# Side-chain choices in a minibinder for a phytocyanin domain

Our target was a phytocyanin domain-containing protein from Petrosaviidae, a group of flowering plants. Its binding site consisted mostly of loops, with a little helix, and mixed aromatic and aliphatic side chains with acidic groups and accessible backbone.

Here is the target sequence: MRTTPHSIVRALGLLLTGHCLFAAAAASVPHLVGDSIWSIPTSDDFYTRWAENRSFSVGDSLTFRFEVGFYDAVQVSRREFDDCTAENPFRSFPEGPATVRLNEEGVHYFVCSFGNYCRLGQKVAVSVRRKLPRRAAPPPP

And here is the starting binder, 71 residues long: EKTEEQLEEEYKEYRKEIKKQKKAIKEVEEQRGGGVDSEEIREKLKKLKKELRETFMKDGIVMRALLKKKQ

The binder faced the site with two helices. Every structure and binding change we will discuss came from computation, and none was measured.

## 1. R64L

Predicted binding after R64L was sharply reduced. Arg64, on the binder's second helix, had formed a salt bridge with target Asp44 and lain against Leu120, hydrogen-bonding to its backbone. Leucine could make neither polar interaction, which may explain why the variant had no reliable placement.

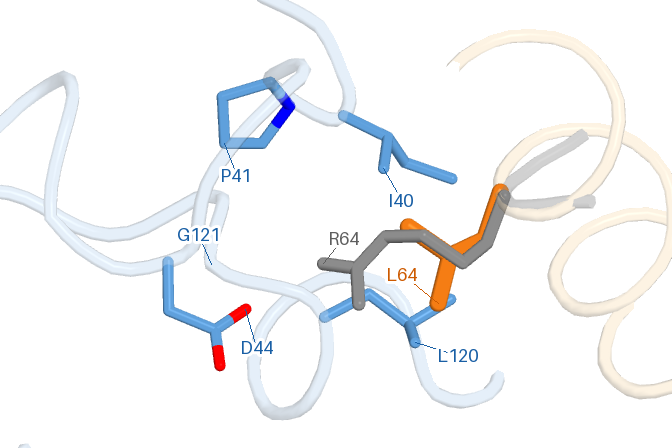
R64L overlaid on the earlier pose near target Asp44 and Leu120, with the old side chain gray, the new one orange and target residues blue. Here and below, any dashes link polar atoms that lie close in one sampled model; the text counts only contacts that most of the models share.

## 2. F56M

Against the running best, still the starting design, F56M was far inferior in predicted binding. The binder's Phe56, on the second helix, had nestled against target Phe70, Phe114 and Tyr117. Methionine gave no trustworthy complex, perhaps because a flexible chain filled this aromatic cluster poorly.

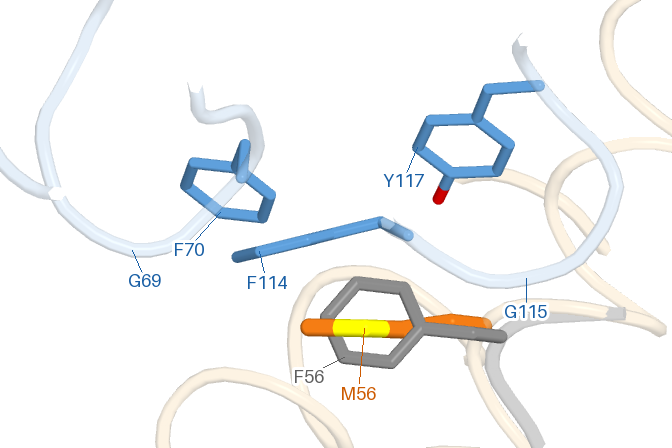
F56M beside target Phe70, Phe114 and Tyr117.

## 3. I18L

With I18L, computed affinity fell steeply. Ile18, on the binder's first helix, had rested on target Phe70, whereas leucine left the docking uncertain. Since the two side chains are isomers, the position of the branch probably mattered.

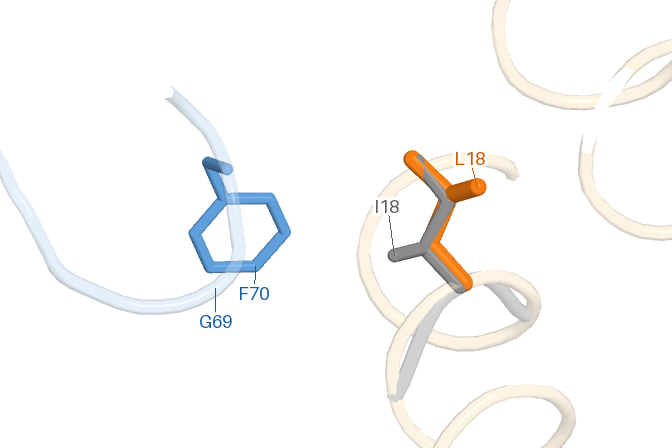
I18L overlaid on the earlier pose near target Gly69 and Phe70.

## 4. M57A

With M57A in place, the binder was expected to bind worse. Its second-helix Met57 had packed against target Gly115 and used its own backbone to hydrogen-bond with Asn116. Alanine gave no dependable pose, possibly because it gave up packing and offered no polar group in return.

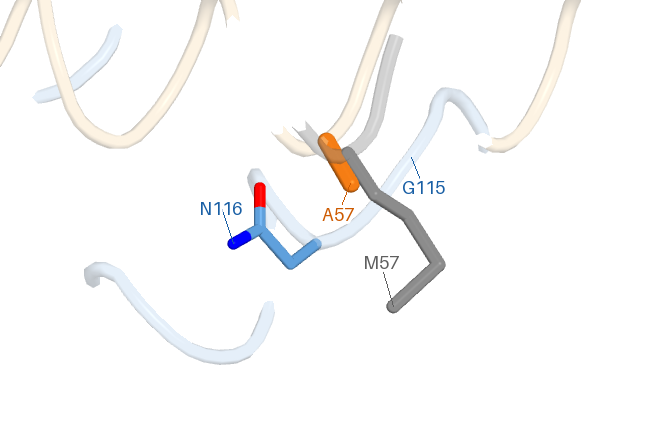
M57A beside target Gly115 and Asn116.

## 5. F56L

Modelled binding deteriorated greatly after F56L. Leucine kept the position hydrophobic, but the binder could no longer be placed with confidence. Target Phe70, Phe114 and Tyr117 apparently suited a flat ring better than a branched chain.

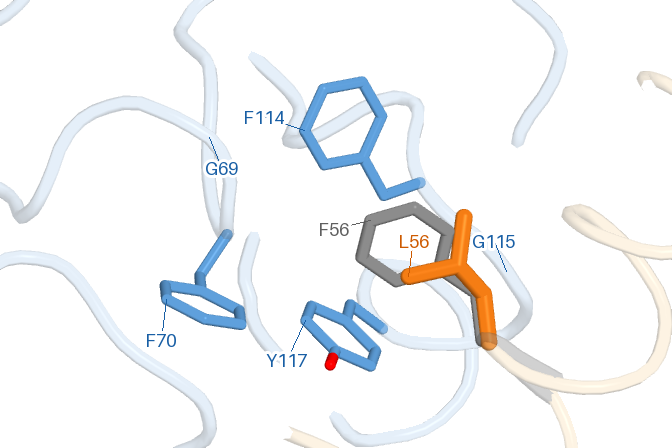
F56L overlaid on the earlier pose near target Phe70, Phe114 and Tyr117.

## 6. L67F

After L67F, predicted binding was much weaker. Leu67, late in the binder's second helix, had leaned on target Ile40 and Thr42. No convincing complex emerged with phenylalanine, whose ring may have crowded that loop.

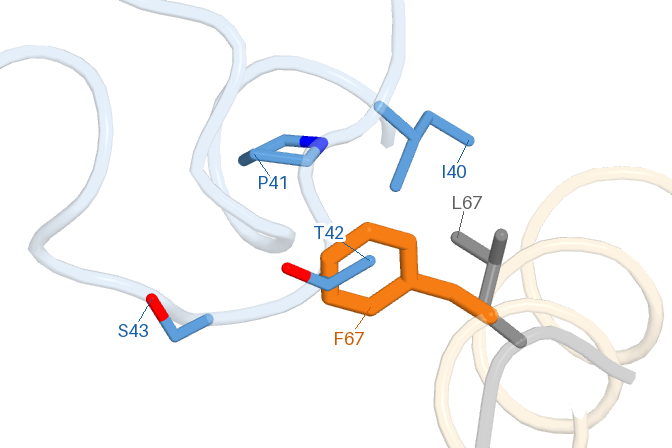
L67F overlaid on the earlier pose near target Ile40 and Thr42.

## 7. L67V

The L67V variant roughly matched the running best in predicted binding and was not carried forward. Valine kept the contact with target Thr42 but lost Ile40, suggesting that this position did not need leucine's full reach.

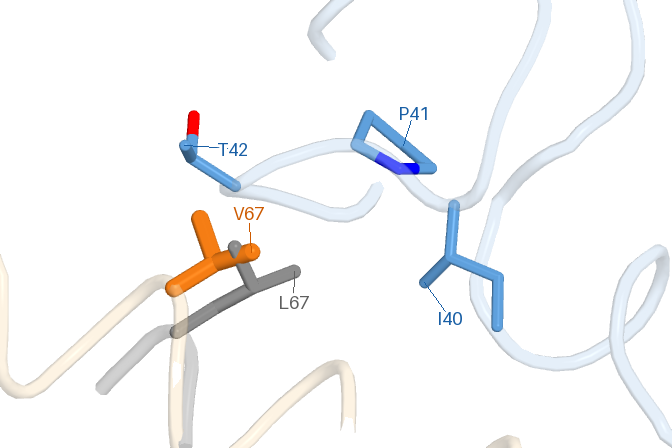
L67V beside target Ile40, Pro41 and Thr42.

## 8. G60H

With G60H, computed affinity dropped sharply. Gly60, on the binder's second helix, had just grazed target Ile40, Asn116, Tyr117 and Leu120. Histidine left the pose unresolved, probably because there was too little room for a side chain.

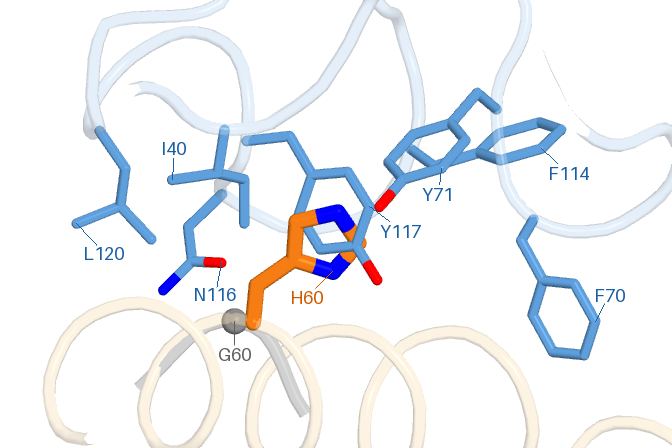
G60H overlaid on the earlier pose near target Ile40, Asn116, Tyr117 and Leu120.

## 9. G60V

Carrying G60V, the binder was expected to bind far worse. Although smaller than histidine and nonpolar, valine also yielded no reliable complex. Glycine's light contacts may have reflected how closely it let the helix approach the target.

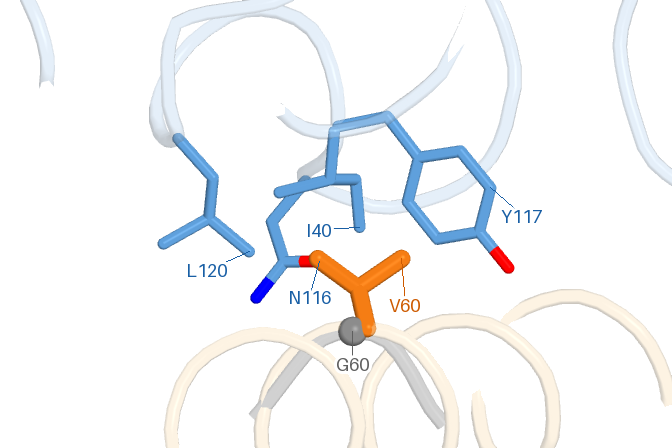
G60V overlaid on the earlier pose near target Ile40, Asn116, Tyr117 and Leu120.

## 10. R15Q

Modelled binding worsened greatly after R15Q. Arg15, on the binder's first helix, had lain against target Phe70 and hydrogen-bonded to Tyr71. Glutamine gave no secure placement, so polarity without arginine's length and charge seemed insufficient.

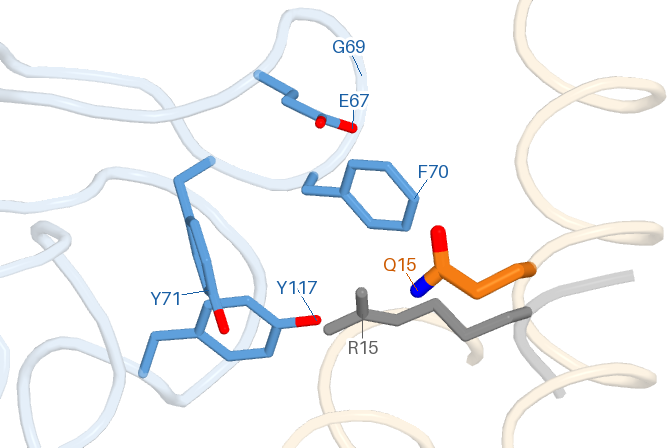
R15Q beside target Glu67, Phe70 and Tyr71.

## 11. R15M

Predicted binding after R15M was heavily reduced. Methionine might have mimicked arginine's packing on target Phe70, but the docking was uncertain. We could infer that the charged, hydrogen-bonding tip mattered too.

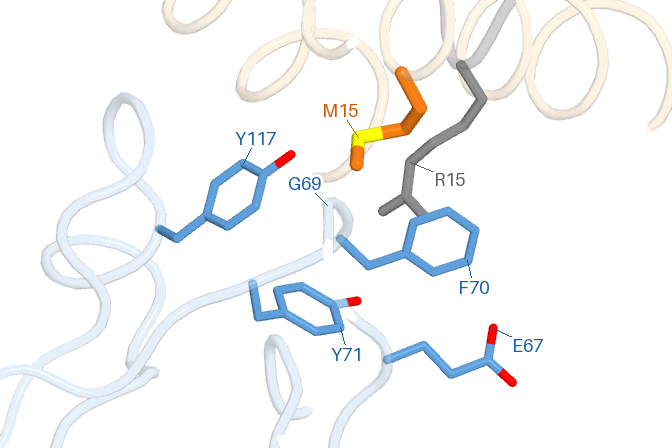
R15M beside target Glu67, Phe70 and Tyr71.

## 12. F56Y

Set against the running best, F56Y was far inferior in computed binding. Tyrosine preserved the ring that had met target Phe70, Phe114 and Tyr117, yet produced no credible pose. Its hydroxyl may have been too bulky or too costly to bury.

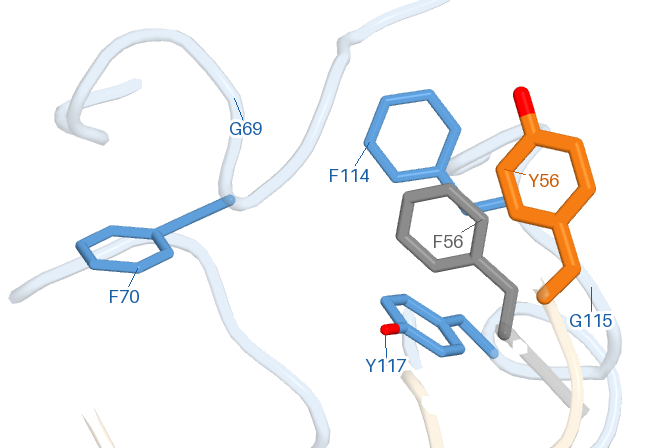
F56Y beside target Phe70, Phe114 and Tyr117.

## 13. D59L

With D59L, predicted affinity rose greatly, and this variant became the running best. Asp59, on the binder's second helix, had hydrogen-bonded to target Tyr117, while leucine only brushed Phe70 and Tyr117. Binder Arg15 also lost its hydrogen bond to target Tyr71, and binder Phe56 its packing on Tyr117.

The contacts alone therefore did not explain the gain. One possibility was that leucine avoided the cost of stripping water from a charge beside an aromatic surface.

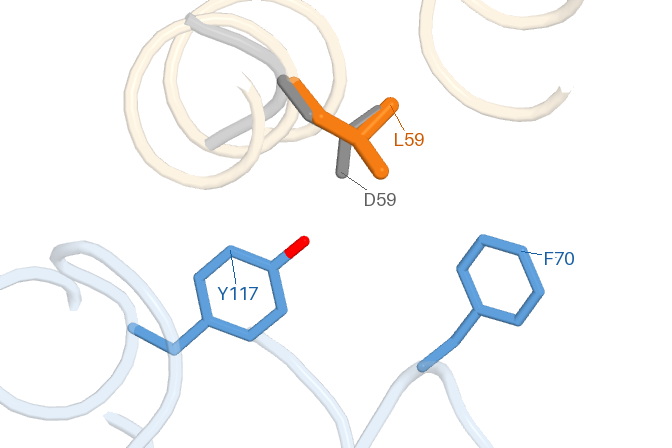
D59L beside target Phe70 and Tyr117.

## 14. M57S

With M57S added, the binder was expected to bind better, and this replacement joined D59L in the running best. Met57 had been touching target Gly115 and Asn116. Serine released Gly115, kept the packing and hydrogen bond with Asn116, and added a hydrogen bond to that residue's backbone.

One helical turn away, binder Arg53 now packed against target Gly115 and hydrogen-bonded to the backbones of Ser113 and Gly115. Serine plausibly made room for the arginine while supplying a hydroxyl that alanine had lacked.

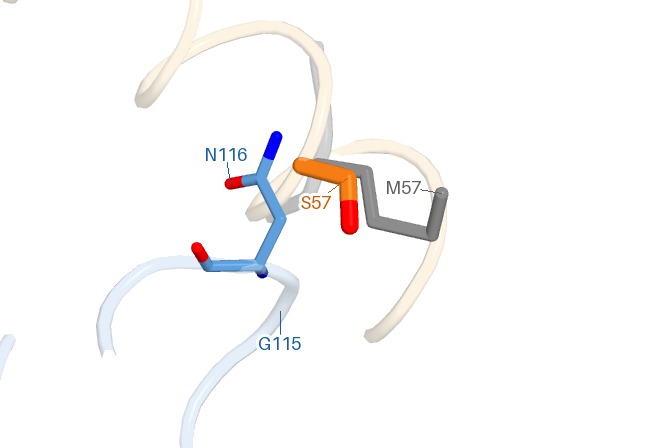
M57S beside target Gly115 and Asn116.

## 15. L59F

Modelled binding deteriorated sharply after L59F. Phenylalanine pressed against target Phe70, which leucine had merely skimmed, but binder Arg53 lost its contacts with target Ser113 and Gly115. The larger ring may have shifted the helix, gaining local packing at the expense of hydrogen bonds elsewhere.

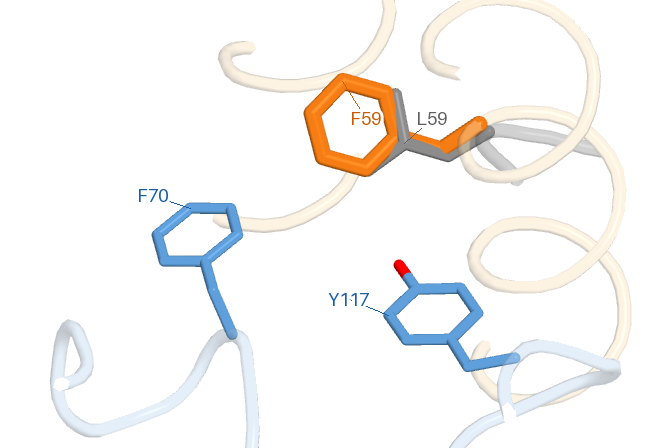
L59F beside target Phe70 and Tyr117.

## 16. R15N

After R15N, predicted binding was greatly reduced. In the running best, binder Arg15 had formed a salt bridge with target Glu67 while resting on Phe70. Short, neutral asparagine presumably could replace neither interaction, and the variant's placement was unreliable.

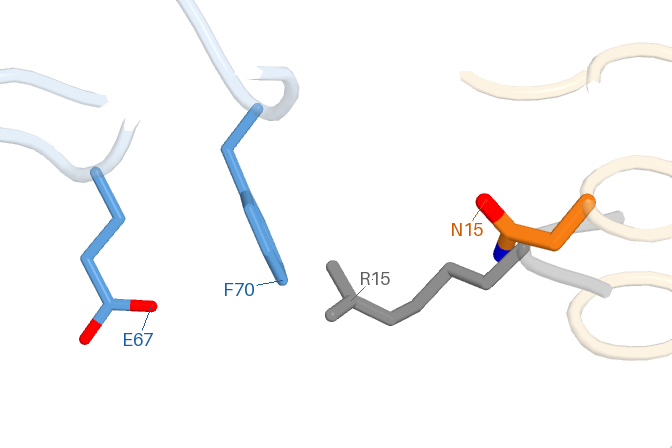
R15N beside target Glu67 and Phe70.

## 17. I61R

The I61R variant was about level with the running best in predicted binding and was not kept. At this second-helix position, both isoleucine and arginine made only glancing contact with target Asn116 and Leu120, which probably explained the tolerance.

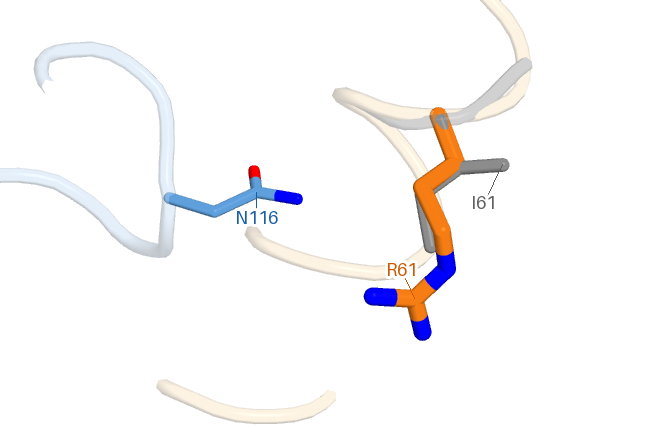
I61R beside target Asn116.

## 18. F56L

With F56L, now alongside D59L and M57S, computed affinity fell steeply. Binder Phe56 had still been seated against target Phe70 and Phe114, and leucine again gave no dependable complex. The ring seemed to matter even without its Tyr117 contact.

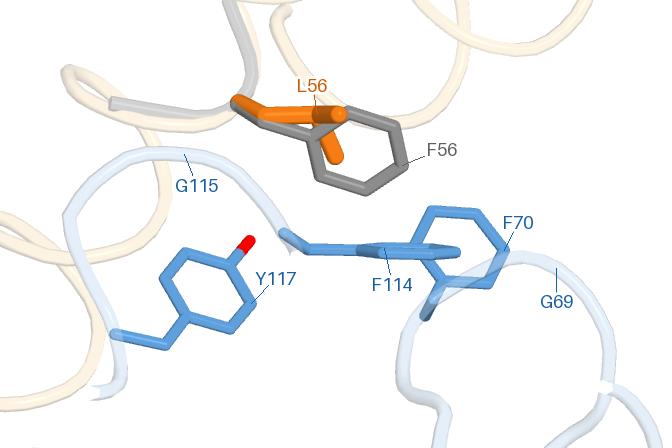
F56L beside target Phe70, Phe114 and Tyr117.

## What the predictions favored

The overall best design carried D59L and M57S, with a confidently modelled interface and far better predicted binding than the start.

Here is its sequence: EKTEEQLEEEYKEYRKEIKKQKKAIKEVEEQRGGGVDSEEIREKLKKLKKELRETFSKLGIVMRALLKKKQ

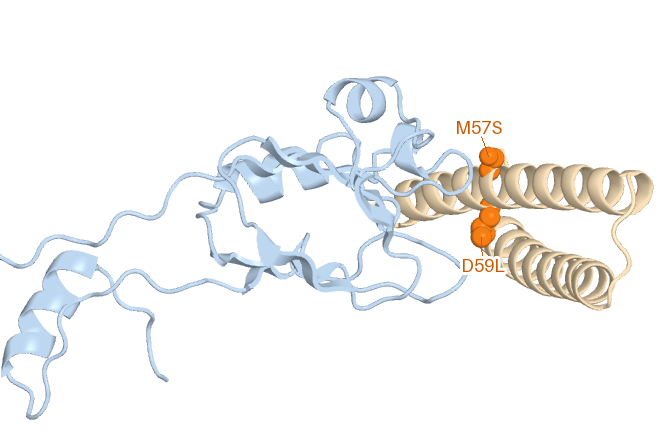
The whole final complex, with the target pale blue, the binder pale orange and the D59L and M57S side chains as orange spheres.

So what did this target want from a binder? The predictions favored closely fitted packing around target Phe70, supplied by binder Ile18, Lys19 and Phe56, the last also reaching target Phe114. Binder Met63 and Leu67 covered target Ile40, although valine served about equally well at 67.

Around that packing, they favored binder arginines at 15 and 64, paired with target Glu67 and Asp44 respectively. Binder Lys22, Arg53 and the small, polar Ser57 hydrogen-bonded to the target's loop backbone. Binder position 59 did best with a medium-sized hydrophobic residue and position 60 with glycine, while 61 accepted either isoleucine or arginine.

The predictions argued against aspartate at 59, larger residues at 60, phenylalanine at 59 or 67, alanine at 57, and the neutral replacements tried at 15 and 64. At 18 and 56, even conservative replacements carried a large predicted cost.